A helical surface that mixes exposed hydrophobic side chains with charged ones poses a double problem: a binder must cover the former without stripping the latter of water and giving nothing in return. The bacterial flagellar biosynthesis regulator FlaF presents such a surface, here to a nanobody. All structures and binding effects below are computed rather than measured, and may be mistaken.

The target sequence is: MQTQVQAYQNTHKMVMSDREVEAAVLTKAALKLRDCQENWSRGGSNGMLDEALRYNQLVWSIFQAEITRKDHPMPVDLRQKVLTLSRFIDRRIFEVMAYPNAAKLDAVININLNLAAGLRGSPSGDVED

The starting nanobody is: EVQLVESGGGVVQPGGSLRLSCAASGSTFTILTTAWYRQAPGKQRELVALIYRGGSADSADSVKGRFTISRVNAKDTVYLQMNSLRPEDTALYYCYMLVLRGSDYDSYWGQGTLVTVSS

Structure prediction before any mutation:
Amino acid sequence: MQTQVQAYQNTHKMVMSDREVEAAVLTKAALKLRDCQENWSRGGSNGMLDEALRYNQLVWSIFQAEITRKDHPMPVDLRQKVLTLSRFIDRRIFEVMAYPNAAKLDAVININLNLAAGLRGSPSGDVED
Amino acid sequence: EVQLVESGGGVVQPGGSLRLSCAASGSTFTILTTAWYRQAPGKQRELVALIYRGGSADSADSVKGRFTISRVNAKDTVYLQMNSLRPEDTALYYCYMLVLRGSDYDSYWGQGTLVTVSS
Repeated sequence: MQTQVQAYQNTHKMVMSDREVEAAVLTKAALKLRDCQENWSRGGSNGMLDEALRYNQLVWSIFQAEITRKDHPMPVDLRQKVLTLSRFIDRRIFEVMAYPNAAKLDAVININLNLAAGLRGSPSGDVED
Repeated sequence: EVQLVESGGGVVQPGGSLRLSCAASGSTFTILTTAWYRQAPGKQRELVALIYRGGSADSADSVKGRFTISRVNAKDTVYLQMNSLRPEDTALYYCYMLVLRGSDYDSYWGQGTLVTVSS
């Protein structure tokens, strides 16, 4: 049902725009949360919000598992920055799970989109040394 | 189906220690990310600590330096080591897991284990 991200990444062992795949899933994760903000109703959008939060957790769990591999090609200082972002993302997601709050999603959405842009080659996150 | 079983709660004096466990069982699965939450009577639920499959962990400011989350993937078990316990740590503690099973993923919550810190 919601396995496309992991299956896709597991299938692509060769370097075939892995960054573009990662950027696409980050963009999707951000848009799911933005849709929740734009359709926020009294009492919350629990089914829609729960799905968006779980998708974001899935994406960041996969990223975290990948960048903690000893042989991962990402430079060490960039990996540390992504791990710092992952801790912030997780904390915010878990807070929203405890207390639905549309405004708290802003930071998660922005981080996902900025990281996606960096992976596509903008200056905010892509350091390939 | 995946079932979560928590244990390790109890009554302890201020300054004491407890270790909570949350074991997952069921069909073949992979635990992706997991966390401990707590809820005290009359208060809202709050995050205590979280840990990724790769071992990166974080904890809430209120427990930082006192509580340590860890996981043993071979046992499908997550632990919360609680040191220097204070009366305000009294709460129902429960675990959360995001789990991958075959081609599906879903989240599971434990039933909770009670921690009481009293003099």

Numbering runs sequentially along each chain, not by an antibody convention. At the start, the binder's A35, Y37, L47, L50 and Y96 surround target F94. CDR3 lies against target R54, Q57 and L58, while CDR2 reaches target Q64, D90 and R91. This design is the first running best, and each variant is built on and compared with the running best of the moment.

The predicted interaction between the target and the D58E variant suffers. In CDR2, D58 forms a salt bridge with target R91. Glutamate keeps the charge but adds a methylene, and the variant has no reliable pose. The bridge may depend on reach as well as charge.

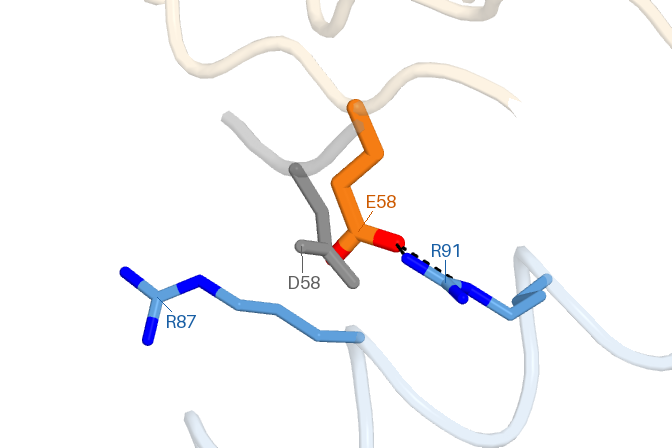
D58E beside target R87 and R91, with the old side chain gray, the new one orange and the target's residues blue. Each close-up shows one of several predicted models, with close polar atoms joined by dashes; the discussion ignores those that don't recur across predictions.

If you make L98K in this binder, predicted binding goes down. L98, in CDR3, rests against target Q57 and L58, whereas the lysine variant cannot be placed with confidence. A plausible cost is the burial of a charge where leucine supplies nonpolar surface.

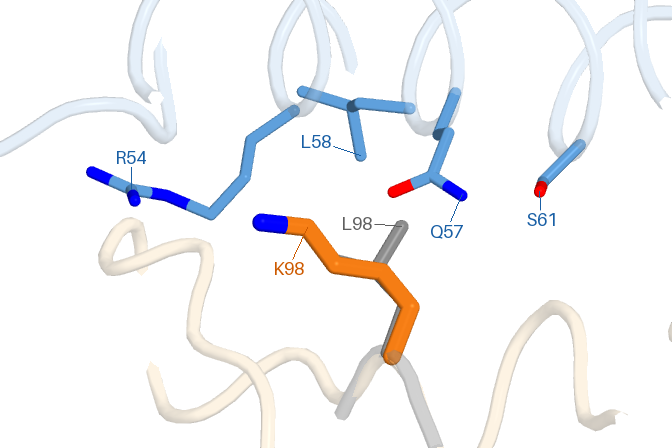
L98K laid onto the earlier pose, with target R54, Q57, L58 and S61.

Engineered into the running best, S59D, Y105R and S107Y together loosen modelled binding. Originally, the backbone of S59 in CDR2 hydrogen-bonds to target R91, while in CDR3 Y105 covers target R54 and L58 and S107 touches the same arginine. No dependable arrangement emerges afterward, and no single substitution can be blamed.

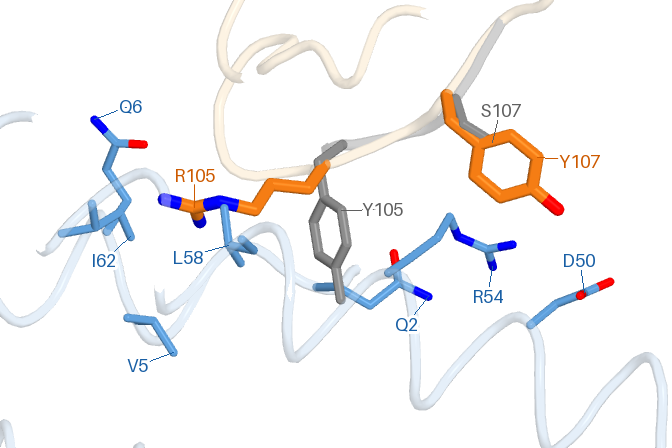
Y105R and S107Y laid onto the earlier pose, near target D50, R54, L58 and I62.

The L32E substitution is expected to render the binder less sticky toward the target. L32, in CDR1, sits against target S61, and with glutamate the binding geometry becomes uncertain. A carboxylate may lose more hydration here than a serine neighbour can repay.

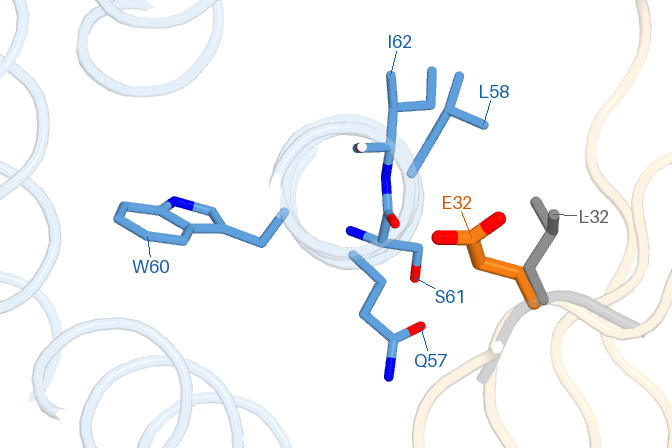
L32E laid onto the earlier pose, with target Q57, L58, W60, S61 and I62.

With A57L, Y96P and S107E, the computed interaction suffers. Binder A57 only grazes target R87, and S107 touches target R54, but Y96 in CDR3 hydrogen-bonds to target Q57 and lies against target F94 and M97. Proline offers neither tyrosine's hydroxyl nor its aromatic face. That makes it a suspect, though the variant lacks a trustworthy pose and the substitutions are not separated.

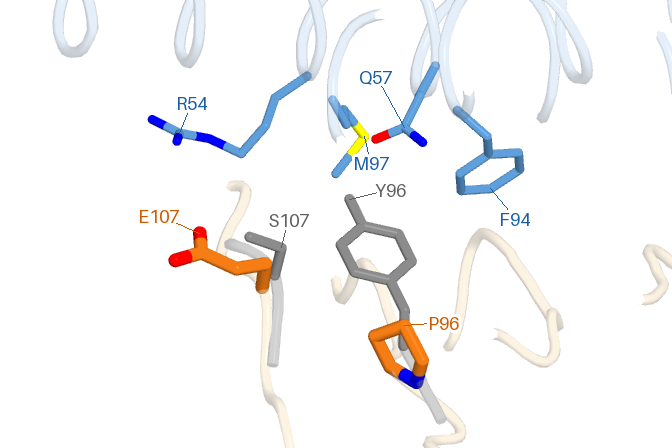
S107E and Y96P laid onto the earlier pose, with target R54, Q57, F94 and M97.

If you make T33P, predicted binding goes up sharply. T33 in CDR1 merely brushes target S61, D90 and F94, whereas proline settles against the F94 ring. Elsewhere, binder R45 gains contact with target A98, and binder Y52 loses target Q64. Proline probably offers the aromatic ring a better nonpolar partner, and may also stiffen the loop. T33P is carried forward.

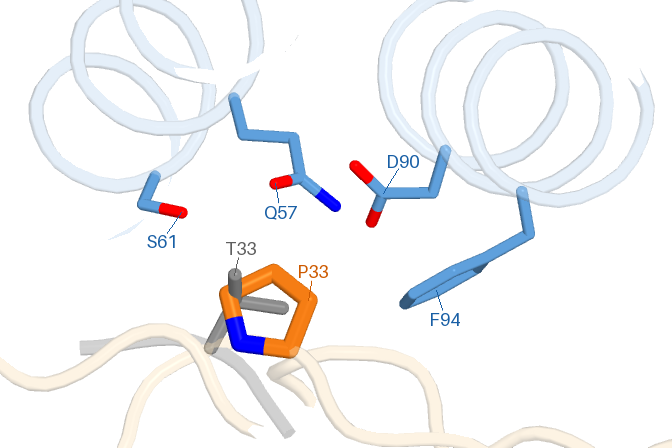
T33P with target Q57, S61, D90 and F94.

Engineered into the running best, T34S tightens modelled binding. Threonine and serine at this CDR1 position both make only glancing contact with target F94, so the contacts do not explain why removing a methyl group helps. S34 joins P33 in the running best.

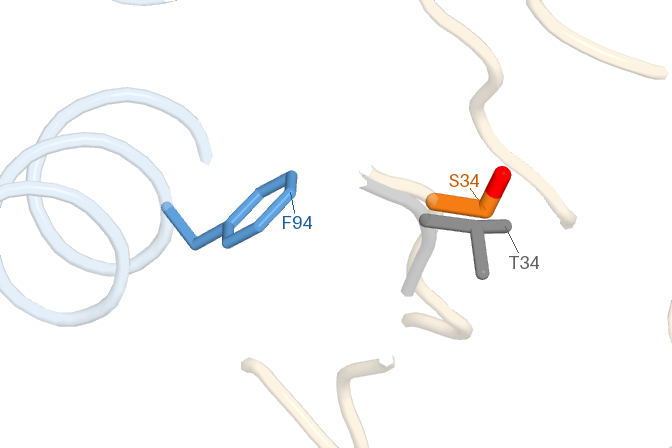
T34S beside target F94.

T28S leaves the binder about as sticky as before in the prediction. Neither side chain at this CDR1 position holds a lasting contact with the target, which fits the indifference. T28 stays.

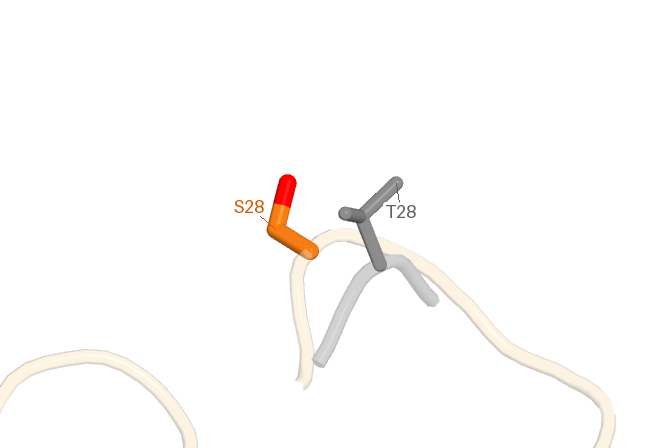
T28S, with no target residue close enough to draw.

The predicted interaction between the target and the variant carrying L32I, S34T and Y105F suffers greatly. I32 only skims target S61, against which leucine rests, and position 34 remains at the margin of target F94. F105 keeps target R54 and L58 but loses tyrosine's contact with target Y55. Reversing the favorable T34S probably contributes, but the shares of the altered branching and the missing hydroxyl are unknown.

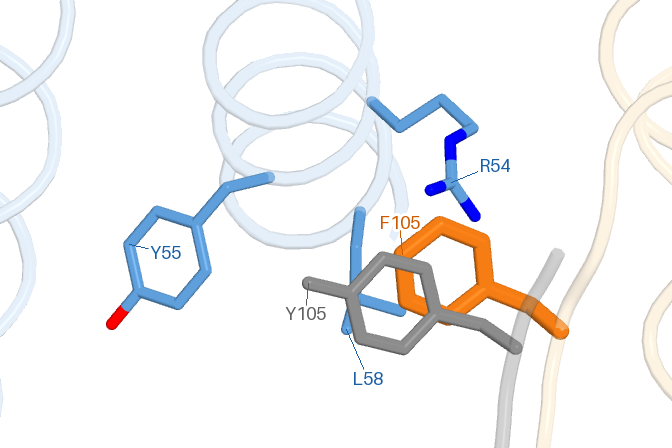
Y105F with target R54, Y55 and L58.

If you make Y105I alone, computed binding drops steeply. Tyrosine spans target R54, Y55 and L58, while isoleucine reaches only L58. Binder L98 and S107 also lose target R54, and binder R53 loses target S61. Hydrophobicity alone seems insufficient: the long, flat tyrosine may both cover this patch and hold its neighbours in place.

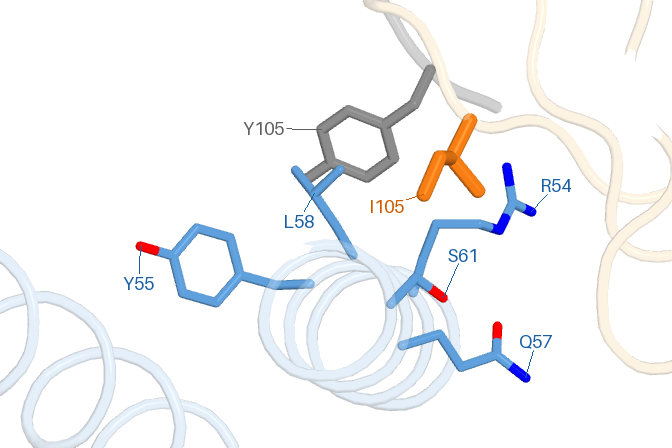
Y105I with target R54, Y55, Q57, L58 and S61.

Introduced together into CDR2, G54T, S56D and A57T tighten predicted binding. T54 rests on target Q64, which glycine hardly reaches, and D56 turns a hydrogen bond with target R87 into a salt bridge. Binder position 57 has no persistent contact before or after, and binder R53 loses a hydrogen bond to the backbone of target S61. Added packing and charge pairing are both reasonable explanations, though neither is isolated. All three substitutions are kept.

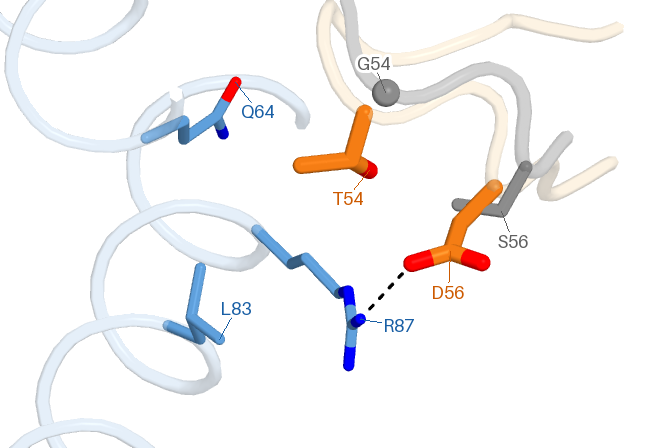
G54T and S56D with target Q64, L83 and R87.

Y105V with S107R renders the modelled binder less sticky. V105 touches target L58 and makes a backbone hydrogen bond to target R54, but gives up tyrosine's packing against R54 and Y55. R107 retains contact with target R54 and adds a salt bridge to target D50 and a hydrogen bond to target Q57. Among other shifts, binder T54 leaves target Q64 and binder S59 loses its bond to target R91. The new polar contacts apparently do not cover the losses.

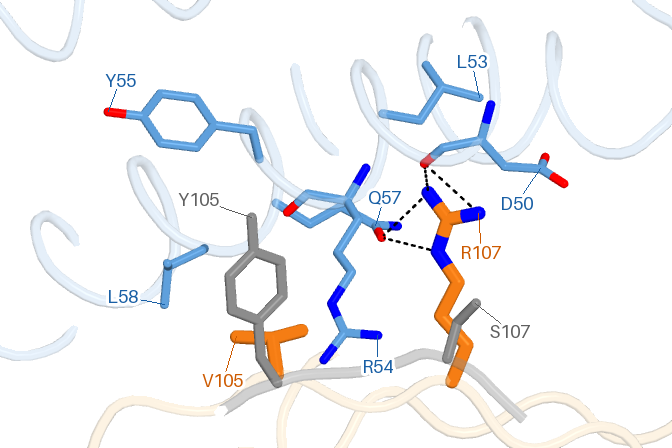
Y105V and S107R with target D50, R54, Y55, Q57 and L58.

The computed interaction between the target and the L98V variant suffers. Leucine by now touches target R54, Q57 and L58, while valine, a carbon shorter, retains only Q57. Other contacts rearrange: binder Y105 gains target S61, for example, but binder T54 and S59 again lose their partners. Taken with L98K, this suggests that the position needs both nonpolar character and leucine's reach.

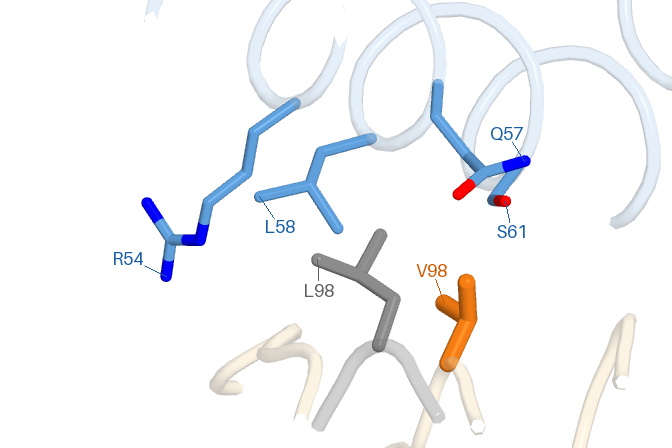
L98V with target R54, Q57, L58 and S61.

If you make Y52S and R53P in CDR2, predicted binding goes up. Y52 lies against target R87 and D90 and hydrogen-bonds to the R87 backbone, whereas serine scarcely meets target Q64 and D90. P53 keeps arginine's contact with target S61 but not those with target Q64. Meanwhile, binder P33 gains target Q57 and binder T54 gains target T68. The substituted residues themselves touch less, so the benefit may come from better seating of the loops. Both are carried forward.

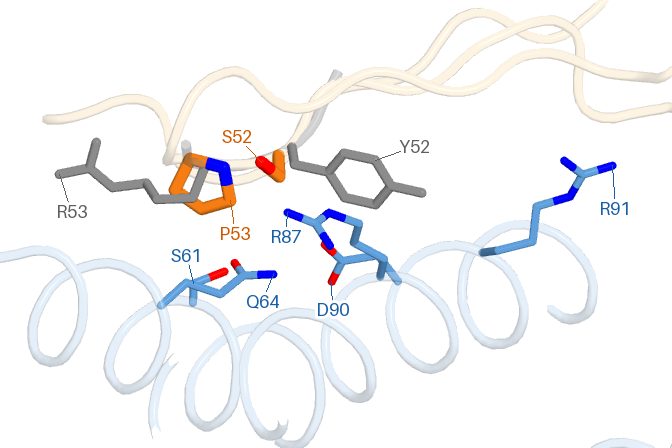
Y52S and R53P with target S61, Q64, R87, D90 and R91.

Engineered into the running best, L50A roughly preserves modelled binding. Leucine in CDR2 contacts target R91 and F94, and alanine retains F94 alone. The extra packing against the arginine appears dispensable, but with no clear gain, L50 stays.

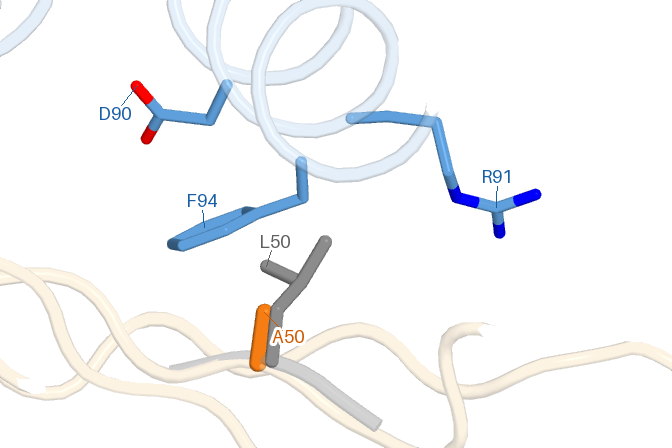
L50A with target D90, R91 and F94.

P33K, S52F and D106S together are predicted to make the binder about as sticky as the running best. K33 keeps proline's contacts with target Q57 and F94, and adds hydrogen bonds to target S61 and Q64 and a salt bridge to target D90. F52 lies against target R87 and D90. However, S106 in CDR3 gives up aspartate's salt bridge with target R54, and binder P53, T54 and L98 each lose some packing. Gains and losses may cancel, and the variant is not kept.

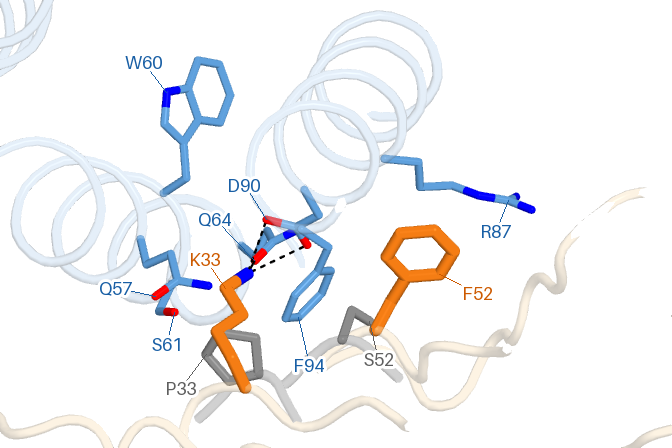
P33K and S52F with target Q57, S61, Q64, R87, D90 and F94.

With L32F, Y105V and S107Y, the expected interaction suffers. F32 extends from target S61 to I62, and Y107 touches target R54 as serine does. V105, however, holds only target L58, while binder L98 and D106 lose their packing and salt bridge, respectively, with target R54. A poorer fit around that arginine echoes Y105I, although valine's part is not isolated.

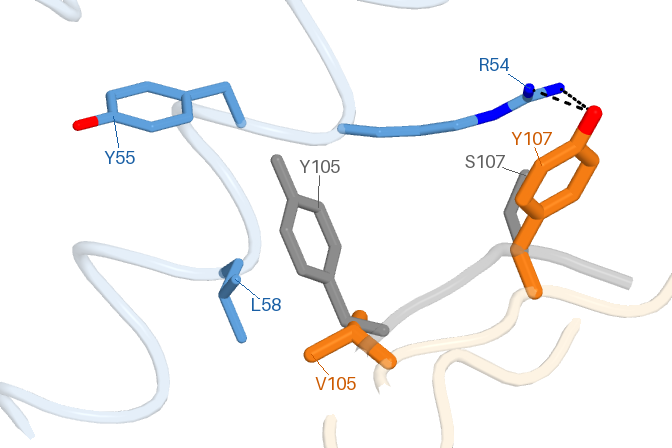
Y105V and S107Y with target R54, Y55 and L58.

If you make L32D and S34R, predicted binding falls a long way. L32 rests on target S61 and S34 just brushes target F94, but the variant has no credible pose. Aspartate may meet the same difficulty as glutamate at position 32, and arginine may crowd a position where serine is preferred even to threonine. Neither is kept.

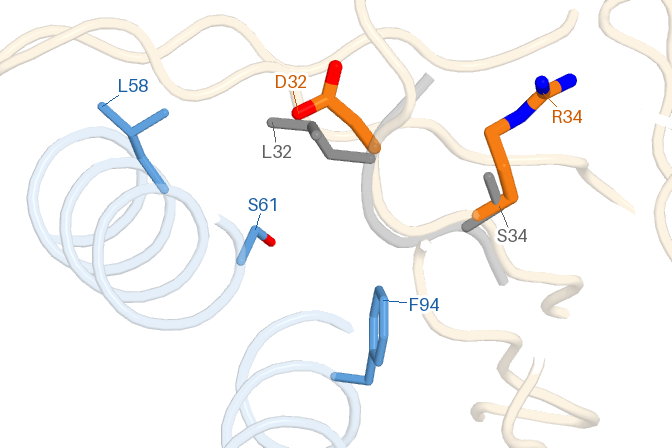
L32D and S34R laid onto the earlier pose, with target L58, S61 and F94.

The best design overall carries T33P, T34S, Y52S, R53P, G54T, S56D and A57T. It is predicted to bind far better than the starting nanobody, and its interface is modelled with confidence.

Its sequence is: EVQLVESGGGVVQPGGSLRLSCAASGSTFTILPSAWYRQAPGKQRELVALISPTGDTDSADSVKGRFTISRVNAKDTVYLQMNSLRPEDTALYYCYMLVLRGSDYDSYWGQGTLVTVSS

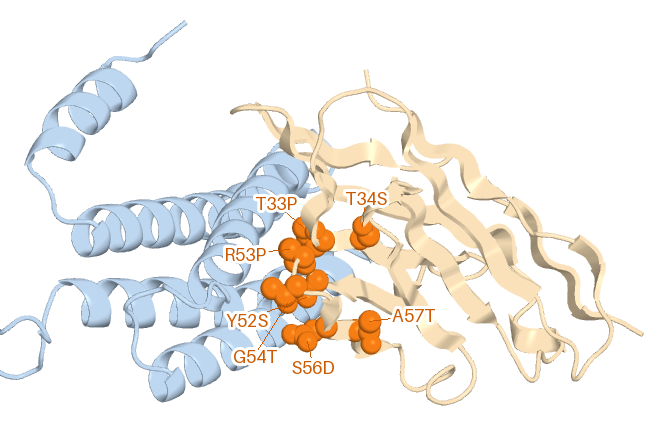
The whole final complex, with the target pale blue, the binder pale orange and the side chains that differ from the start as orange spheres.

The predictions favor a binder that surrounds target F94 with nonpolar surface, supplied here by P33, A35, Y37, L47, L50 and Y96. Proline at binder position 33 brings the clearest single gain, serine is preferred to threonine at 34, and alanine suffices at 50. Over target R54, Y55, Q57 and L58, they favor the reach of leucine at binder position 98 and the breadth of tyrosine at 105, with binder L32 against target S61 nearby.

Around these patches, the favored design pairs aspartates with arginines: binder D56 with target R87, binder D58 with target R91 and binder D106 with target R54. Its CDR2 carries the compact S52, P53 and T54, which, like D56, are supported only in combination with other changes.

The predictions argue against an acidic residue at binder position 32, lysine or valine at 98, and glutamate at 58, and every variant that replaces Y105 fares worse. They also caution against buying new polar contacts at the expense of existing packing, since an added salt bridge does not by itself ensure better predicted binding.